# Mutating an antibody Fv against PyrR

The target is the bifunctional protein PyrR from Chrysiogenaceae.

Target sequence: MREIMSARDVDHALTRVASQIIEKHKDISATMVVGLRTRGEHLGRRLVEKLKQMTGHEVPFGVMDSTLYRDDLSMAQSAPVLKGPLAAFDFDGKKVIIVDDVLYTARTIRSALYCVMDQGRPALVEIFVLIDRGHNELPLYAEYVGMKVPTFRDERVKVCLQEIDDEDRVYILQSKDGE

Starting Fv, with each chain numbered sequentially: VH: QVQLVQSGAEVKKPGASVKVSCKASGYTFTDYNISWVRQAPGQGLEWMGVIKANGKTRYAQKLQGRVTMTTDTSTSTAYMELRSLRSDDTAVYYCARQEAGTMDVWGQGTTVTVSS VL: DIQMTQSPSSLSASVGDRVTITCRASEDIDNDFSWYQQKPGKAPKLLIYATEFLETGVPSRFSGSGSGTDFTLTISSLQPEDFATYYCQQNIRGHTFGQGTKLEIK

Folding the sequences together gives this model.
């Protein structure tokens, strides 16, 4: 595997994205963040913390388990679930930011969009991914991107976060000697 | 070459403590985490915890309160101490280099026998 | 805790056979999944990381597949040196190993 982002690069990307959100939303008081389980949750929490440090606002945060809808059509799927304080909140008129680690075919994001729209009528839904690898199979894109990394289809991007992986790094994965 | 070399076998009585060392060579020690994994006789692998390059630790819930992991960066050595030993702590103890959630290089193992 | 259940617990096969070992997680672990080989009296050796990627130096007869909760290790043409115990591992919440699959070669 090959490193493409260090811990410093991950932190700088989050700071840059937080600044972009503040500039675009103007009034952060209507902003909400939804992190997709698993690594999107932790990126989302870090994003909310940076927004608080930069604006003084405590942006509402929730977690969504949308990984049950997978491109492999697993029959073990259950409906996406919104967890945390946002499970009780009304999305009507809000600016919702969905956070995930990697954008690939956009199918996970589609499921997250359905869940948010089922909870209310947001004024705006935006997407933040740390990595966009550019193989979208749906007409969906992320408004905020940490790094755009063109990859071959047989490569994979692994985002590692201290909360789960005991390190902050991003790797490109590629088999050797197994070809 | 990348190597992890562990301290020798130990025999302990119940209630005692054991401290196993793991000396790294062939790579920049502070760039990687060290996990500890044990294997009781005839049993599978059990993760014990990790010490991160920054000195922070995360322990398996079962062992929280009985285990301490440390490093000495000047000697590129990781340590695992297990206290209040019981007979079911008899196992081979491995250190392993952790990268991206996997354990790509393992020490040779240290046998710890706890008997009355 | 996430439980990892391997099947079978043991098997015997002949040189040249195609061998398949499965591992099931008690909850969705995405692709945070690895396979290890352990020969008697030796430390484990990483074979496959992130479900499907071969570690450096691992022969191409080994392959991994799966996602979510169901994972498979395949040896396409069994060799005498493949006699070992195989362990699966999740790494999304700490680390949990499967109970192992002992592969005996006849």
């Amino acid at each position: 595997m090959r490193e493409i982002m260090s811990a410093r690069d991950v932190d700088h990307a989050l700071t840059r994205v937080a600044s972009q959100i503040i500039e675009k939303h103007k009034d952060i008081s209507a902003t909400m963040v939804v992190g997709l389980r698993t690594r999107g949750e932790h990126l989302g929490r870090r994003l909310v913390e940076k927004l608080k440090q930069m604006t003084g606002h405590e942006v509402p945060f929730g977690v969504m388990d949308s990984t049950l809808y997978r491109d492999d059509l697993s029959m073990a799927q259950s409906a996406p679930v919104l967890k945390g304080p946002l499970a009780a909140f009304d999305f009507d008129g809000k600016k919702v930011i969905i956070v995930d680690d990697v954008l690939y075919t956009a199918r996970t994001i589609r499921s997250a969009l359905y869940c948010v729209m089922d909870q209310g009528r947001p004024a705006l839904v935006e997407i933040f991914v740390l990595i966009d690898r550019g193989h979208n199979e749906l007409p969906l894109y992320a408004e905020y991107v940490g790094m755009k990394v063109p990859t071959f289809r047989d490569e994979r991007v692994k985002v590692c976060l201290q909360e789960i992986d005991d390190e902050d790094r991003v790797y490109i994965l590629q088999s050797k000697d197994g070809e | 070459q990348v190597q992890l070399v562990q301290s020798g076998a130990e025999v302990k009585k119940p209630g005692a403590s054991v401290k196993v060392s793991c000396k790294a060579s062939g790579y920049t020690f502070t760039d990687y985490n060290i996990s500890w994994v044990r294997q009781a006789p005839g049993q599978g692998l059990e993760w014990m915890g990790v010490i991160k390059a920054n000195g922070k630790t995360r322990y398996a819930q079962k062992l929280q309160g009985r285990v301490t992991m440390t490093t000495d960066t000047s000697t590129s050595t990781a340590y695992m101490e297990l206290r209040s030993l019981r007979s079911d702590d008899t196992a081979v103890y491995y250190c392993a280099r952790q990268e991206a959630g996997t354990m790509d290089v393992w020490g040779q193992g240290t046998t710890v026998t706890v008997s009355s | 805790d996430i439980q990892m259940t391997q099947s079978p617990s043991s098997l015997s096969a002949s040189v040249g056979d195609r061998v398949t070992i499965t591992c099931r997680a008690s909850e969705d672990i995405d692709n945070d999944f690895s396979w290890y080989q352990q020969k008697p009296g030796k430390a484990p050796k990483l074979l496959i990381y992130a479900t499907e990627f071969l570690e450096t130096g691992v022969p191409s007869r080994f392959s991994g597949s799966g996602s979510g909760t169901d994972f498979t290790l395949t040896i396409s043409s069994l060799q005498p040196e493949d006699f070992a115990t195989y362990y699966c591992q999740q790494n999304i919440r700490g680390h949990t190993f499967g109970q192992g699959t002992k592969l005996e070669i006849k």

Every structure and binding outcome described here is a computational prediction, and none has been measured.

## Candidate 1: heavy-chain V50W, light-chain D28S and Y49F

With heavy-chain V50W and light-chain D28S and Y49F, the candidate underperforms the starting sequence in silico by a wide margin. In the parent sequence, V50 in CDR-H2 grazes target D166, D28 in CDR-L1 grazes target T67, and framework Y49 packs against target M1 and L173. The mutant has no reliable modelled pose, so its contacts cannot be compared. Tryptophan may be too bulky beside D166, but any of the mutations could be responsible, and none is kept.

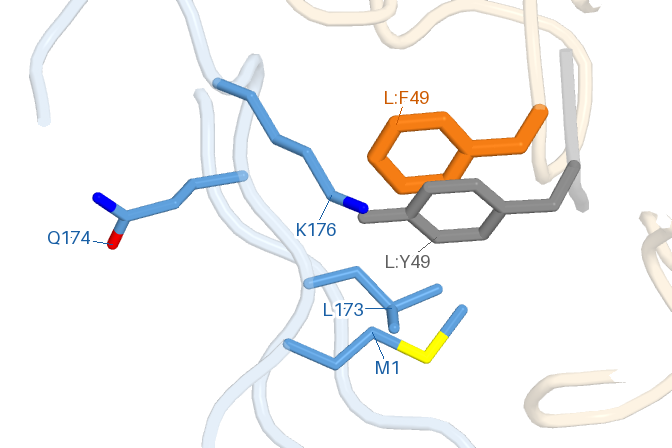
Light-chain Y49F near target M1, L173, Q174 and K176, with the old side chain in gray, the new one in orange and target residues in blue. Only one of the repeated predictions is pictured each time, with dashes for its possible hydrogen bonds; the description keeps to bonds found in a majority of the models.

## Candidate 2: heavy-chain E99S, light-chain N31P and F53Y

The predicted effect of heavy-chain E99S with light-chain N31P and F53Y is negative. In CDR-H3, S99 trades packing against target M1 and Y171 for a hydrogen bond to Y171. P31 in CDR-L1 still rests on target R156, and Y53 in CDR-L2 still covers target R156, L173, Q174 and S175.

The heavy-chain A100 backbone gains a hydrogen bond to target K158, but R156 loses its hydrogen bond to the light-chain A50 backbone and its packing and salt bridge with light-chain E52. The looser hold on R156 may explain the decline. The parent sequence stands.

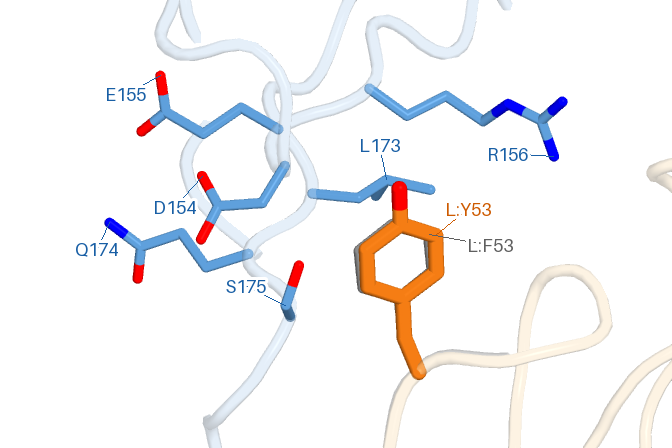
Light-chain F53Y beside target R156, L173, Q174 and S175.

## Candidate 3: heavy-chain D31L, light-chain Y49W and R93S

Heavy-chain D31L, combined with light-chain Y49W and R93S, underperforms badly in silico. L31 in CDR-H1 keeps the backbone hydrogen bond to target R169, and W49 still packs against target M1 and L173. S93 in CDR-L3 removes a positive charge near target R37 but forms no lasting contact. Light-chain N31 and E52 both stop packing against target R156, though these modest changes hardly explain so large a drop. All three mutations are discarded.

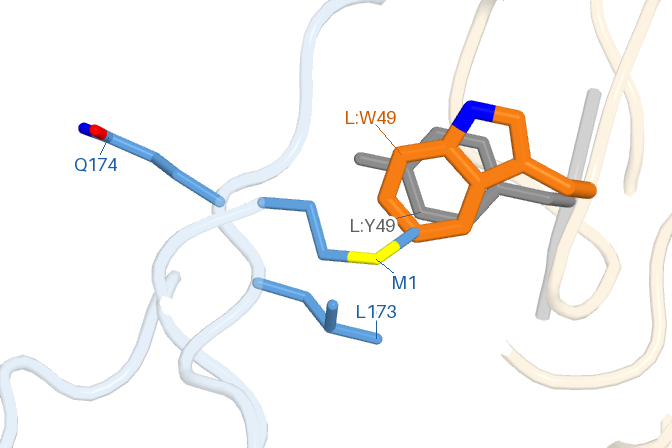
Light-chain Y49W with target M1, L173 and Q174.

## Candidate 4: heavy-chain D31L and K52L, light-chain T56D

For heavy-chain D31L and K52L with light-chain T56D, the predicted effect is strongly negative. No dependable pose emerges. In the parent sequence, the D31 backbone bonds to target R169, and T56 in CDR-L2 only brushes target K176. K52 in CDR-H2 hydrogen-bonds to target Q162 and both packs and forms a salt bridge with target D166. Leucine can supply neither polar interaction, which makes K52L a plausible but unproven cause. Nothing is carried forward.

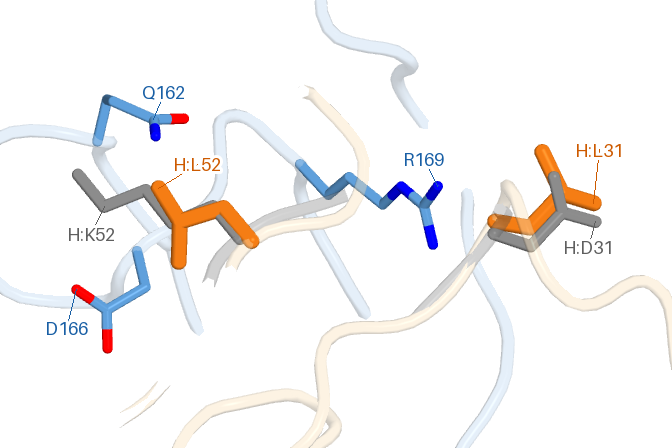
Heavy-chain K52L and D31L with target Q162, D166 and R169.

## Candidate 5: heavy-chain R58A, light-chain F53W and L54R

The candidate carrying heavy-chain R58A and light-chain F53W and L54R greatly underperforms the parent sequence in silico. Alanine in CDR-H2 gives up the salt bridge from R58 to target D166 and its hydrogen bond to the target I164 backbone. W53 keeps most of its packing, exchanging target Q174 for K176, while light-chain E52 stops packing against target R156.

R54 in CDR-L2, where leucine hardly reached the target, bonds to the target K176 backbone and pairs with target D177. These gains near the target's C-terminus apparently cannot offset the losses, and the set is dropped.

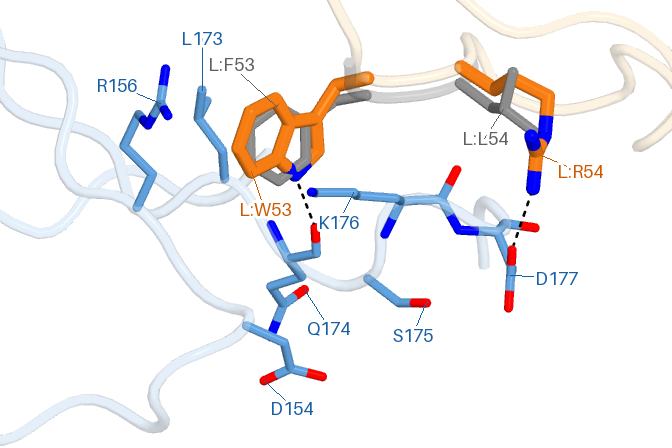
Light-chain F53W and L54R alongside target R156, L173 and Q174 through D177.

## Candidate 6: heavy-chain K52R, light-chain D30E and R93Y

Heavy-chain K52R with light-chain D30E and R93Y outperforms the parent sequence in silico. R52 retains the lysine's contacts with target Q162 and D166 and adds a hydrogen bond to the D166 backbone, as suits a guanidinium group with several donors. In CDR-L1, the longer E30 leaves target R70 to form a salt bridge with target R39 and hydrogen bonds to the side chain and backbone of target T38.

Y93 removes the like-charge pairing with target R37. It packs against target H42, E163 and I164, and hydrogen-bonds to H42 and, backbone to backbone, to I164. Since serine also removed that charge in an unsuccessful candidate, the new contacts may matter as well as the relief of repulsion. Heavy-chain R58 and light-chain I92 gain packing, while heavy-chain Q98 loses its bond to D166. The three mutations enter the parent sequence together, their individual shares unknown.

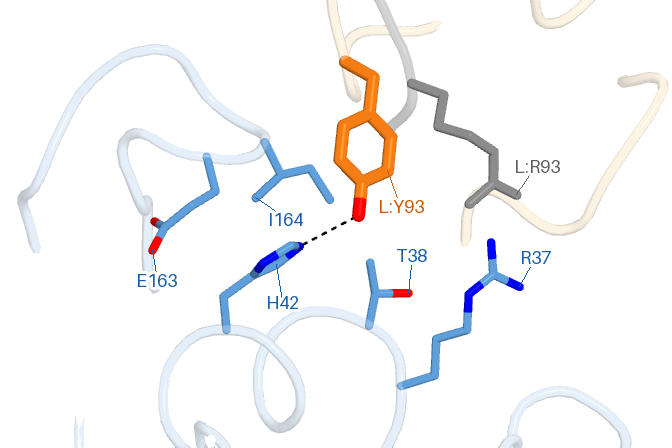
Light-chain R93Y among target R37, T38, H42, E163 and I164.

## Candidate 7: heavy-chain E99I and G101A, light-chain N31D

The predicted effect of heavy-chain E99I and G101A plus light-chain N31D is essentially neutral. I99 packs against target M1 and Y171 as the glutamate did. A101 in CDR-H3 skims target D165 as well as E167, which the glycine already skimmed. D31 keeps its packing on target R156 and adds a salt bridge, yet that complementary charge brings no net gain in this combination. The parent sequence is unchanged.

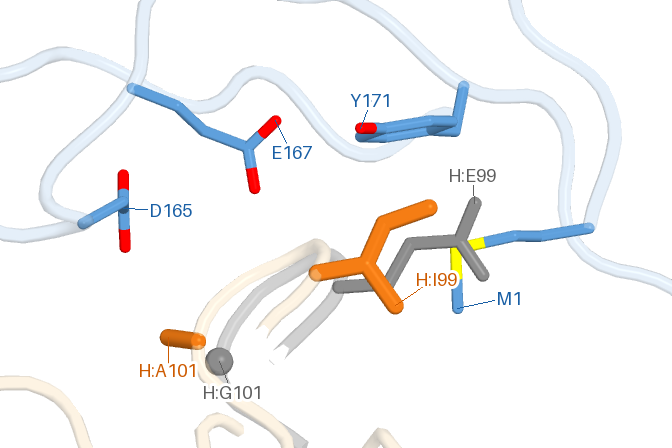
Heavy-chain E99I and G101A with target M1, D165, E167 and Y171.

## Candidate 8: light-chain D28W, F53Q and G94N

Light-chain D28W, F53Q and G94N together underperform in silico. W28 now packs against target T67, but Q53 retains only target L173 from the patch the phenylalanine covered. N94 in CDR-L3 loses the glycine's faint contact with target I164 and D166. Heavy-chain R58 also loses its packing on D166 and a bond to the target E163 backbone, and light-chain E30 loses its bond to the target T38 backbone. These scattered losses probably outweigh the gain at T67, and the mutations are set aside.

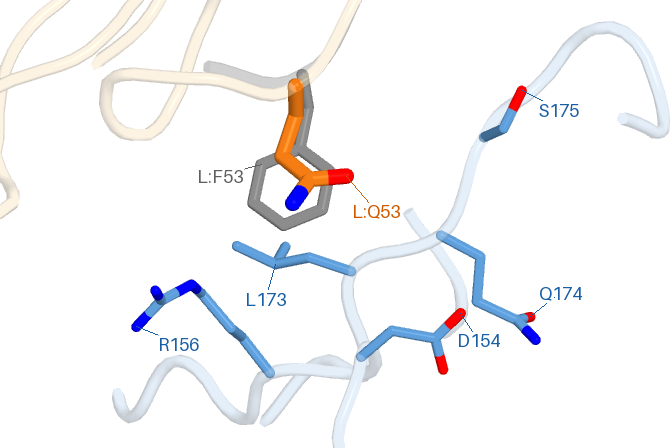
Light-chain F53Q facing target R156, L173, Q174 and S175.

## Candidate 9: heavy-chain E99I, light-chain N31L and H95R

Combining heavy-chain E99I with light-chain N31L and H95R has a positive predicted effect. I99 keeps the packing against target M1 and Y171, and L31 keeps that against target R156. The clearest change is in CDR-L3, where H95 had no stable contact and R95 forms a salt bridge with target D166 and a hydrogen bond to the target I164 backbone.

Heavy-chain Q98 regains its bond to D166, although heavy-chain R58 and light-chain I92 and Y93 each shed some packing. E99I also appeared in the neutral candidate 7, so R95 is an appealing explanation, but it is not tested alone. All three mutations join the parent sequence.

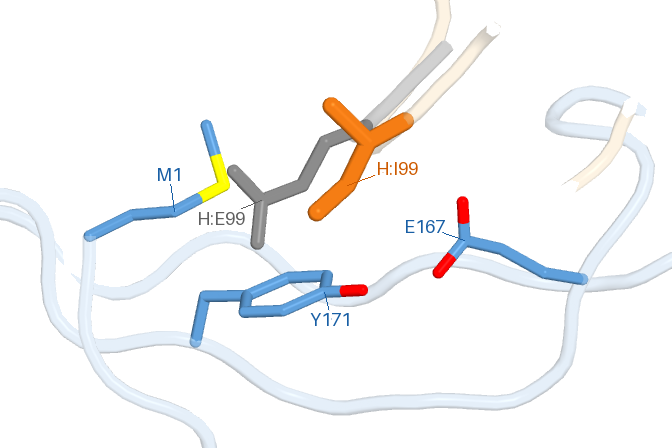
Heavy-chain E99I next to target M1, E167 and Y171.

## Candidate 10: heavy-chain R52F, light-chain R95K

Heavy-chain R52F paired with light-chain R95K falls far behind, underperforming the parent sequence in silico. F52 packs against target Q162 and D166 but cannot form the arginine's salt bridge. K95 keeps its own salt bridge to D166 and loses the bond to the target I164 backbone. Light-chain Y49 gains a bond to the target Q174 backbone, and light-chain I92 packs against I164. Added packing seems a poor substitute for polar contacts with this acidic loop, so both arginines stay.

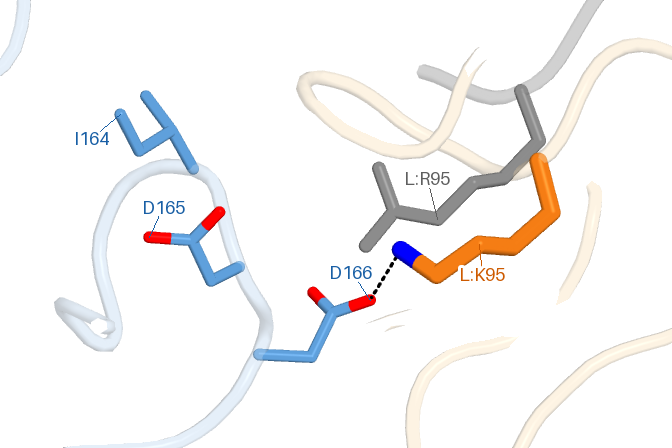
Light-chain R95K with target I164, D165 and D166.

## Candidate 11: heavy-chain R52F, light-chain F53L

When heavy-chain R52F accompanies light-chain F53L, the predicted effect is sharply negative. The pose is too uncertain to read. The mutations remove the charge that R52 offers target D166 and the ring that F53 lays across target R156, L173, Q174 and S175. Every candidate with an uncharged residue at heavy-chain position 52 has fared very poorly, which suggests that the charge matters. Neither mutation is retained.

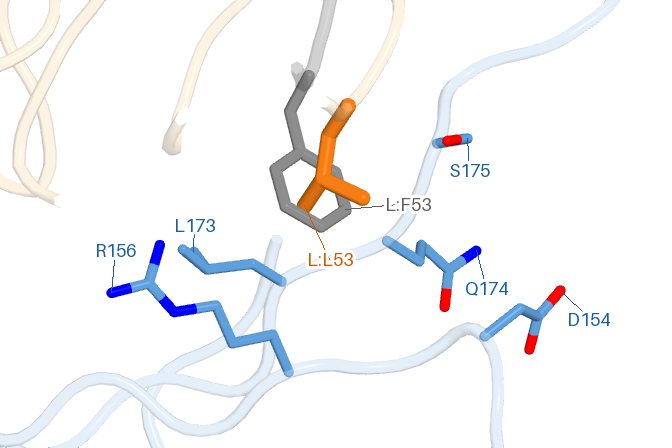
Light-chain F53L near target R156, L173, Q174 and S175.

## Candidate 12: light-chain E30L, T51P and F53V

In silico, light-chain E30L, T51P and F53V underperform by a large margin. L30 forfeits the hydrogen bonds to target T38 and the salt bridge to target R39, and merely brushes target T38 and R70. The small V53 reaches only target S175. Position 51 in CDR-L2 makes no lasting contact before or after, but proline may distort the loop, since neighbouring light-chain A50 loses its backbone bond to target R156. The parent sequence remains as it was.

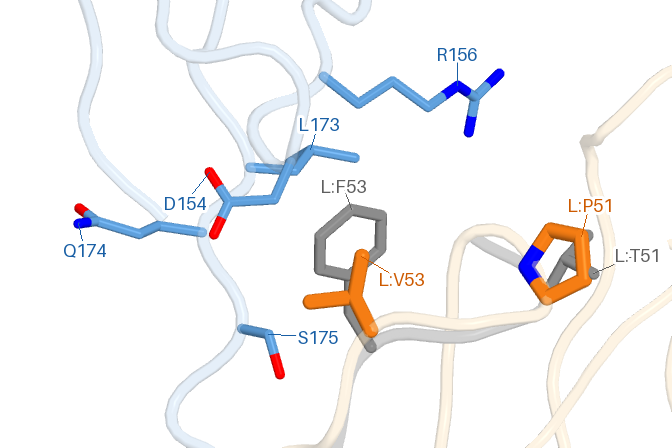
Light-chain F53V and T51P with target R156, L173, Q174 and S175.

## Candidate 13: light-chain E27Q, L31Y and F53N

Light-chain E27Q, L31Y and F53N have a negative predicted effect. Neutral Q27 in CDR-L1 loses the salt bridge to target R37, while Y31 packs against target R156 as the leucine did. N53 exchanges the ring's broad packing for a hydrogen bond to the target Q174 backbone, and light-chain E52 no longer packs against R156. Either the lost charge or the reduced packing could account for the result, and the mutations are not adopted.

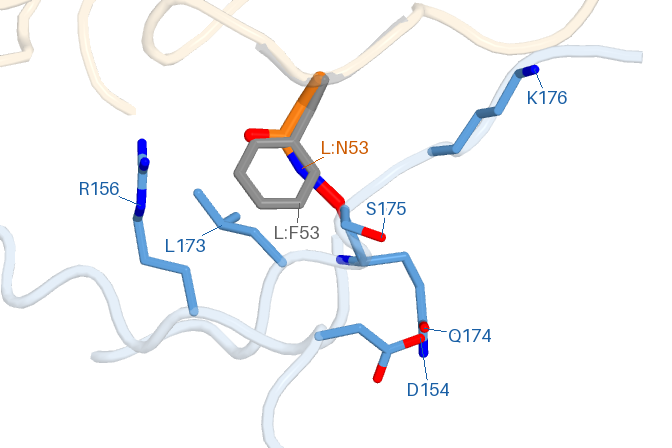
Light-chain F53N beside target R156, L173, Q174, S175 and K176.

## Candidate 14: heavy-chain N33P, light-chain I92L

With heavy-chain N33P and light-chain I92L, the candidate outperforms the parent sequence in silico. P33 in CDR-H1 replaces a hydrogen bond to the target D166 backbone with packing against that residue. Nearby, heavy-chain D31 gains a salt bridge to target R169 and heavy-chain Y32 packs against it, perhaps because proline holds the loop in a suitable shape.

L92 in CDR-L3 packs against target I164 as well as T38, and heavy-chain R58 gains a bond to the I164 backbone. Either mutation may drive the improvement, and both are kept.

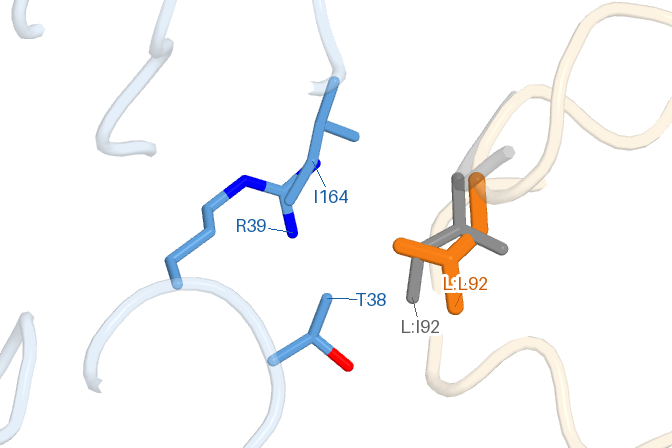
Light-chain I92L with target T38, R39 and I164.

## The resulting design

Candidate 14 is the best overall. It far outperforms the starting sequence in silico, and its interface is predicted with confidence. It carries heavy-chain N33P, K52R and E99I, and light-chain D30E, N31L, I92L, R93Y and H95R.

Its sequence is: VH: QVQLVQSGAEVKKPGASVKVSCKASGYTFTDYPISWVRQAPGQGLEWMGVIRANGKTRYAQKLQGRVTMTTDTSTSTAYMELRSLRSDDTAVYYCARQIAGTMDVWGQGTTVTVSS VL: DIQMTQSPSSLSASVGDRVTITCRASEDIELDFSWYQQKPGKAPKLLIYATEFLETGVPSRFSGSGSGTDFTLTISSLQPEDFATYYCQQNLYGRTFGQGTKLEIK

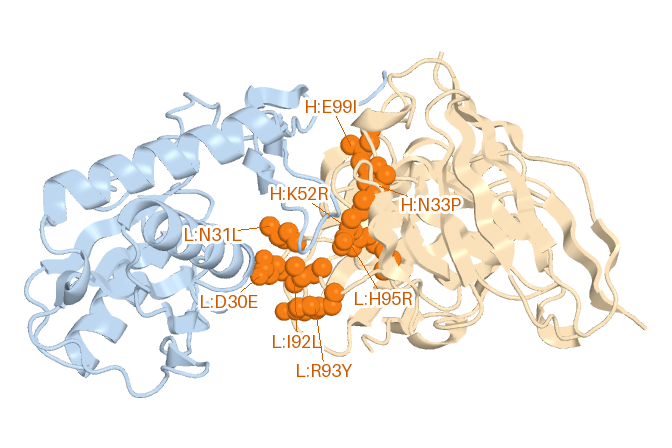
The whole final complex, with the target in pale blue, the binder in pale orange and side chains that differ from the start as orange spheres.

## What PyrR wants from a binder

The predictions favor positive charge and hydrogen-bond donors around the target loop from Q162 to E167. Heavy-chain R52 and R58 and light-chain R95 all pair with target D166 while bonding to the loop's backbone. Heavy-chain Q98 adds hydrogen bonds, and heavy-chain P33 and V50 pack against D166.

The target's basic residues are best met with acids: light-chain E30 at R39, light-chain D32 at R39 and K158, light-chain E52 at R156, and heavy-chain D31 at R169. Near target R37, the favored design has light-chain Y93, which ends up hydrogen-bonded to it, in place of an arginine.

Nonpolar packing completes the modelled interface. Heavy-chain I99 and A100 cover target M1 and Y171, light-chain Y49 covers M1 and L173, light-chain L31 rests on R156, and light-chain L92 spans T38 and I164. Light-chain F53 lies across target R156 and L173 through S175, and every candidate that replaces it underperforms, even with another aromatic residue.

Because mutations are always tested in groups, these preferences are inferences. With that caveat, the predictions argue against removing the positive charges around target D166, replacing light-chain F53, loosening the contacts with target R156, or giving up central contacts for new ones at the edge.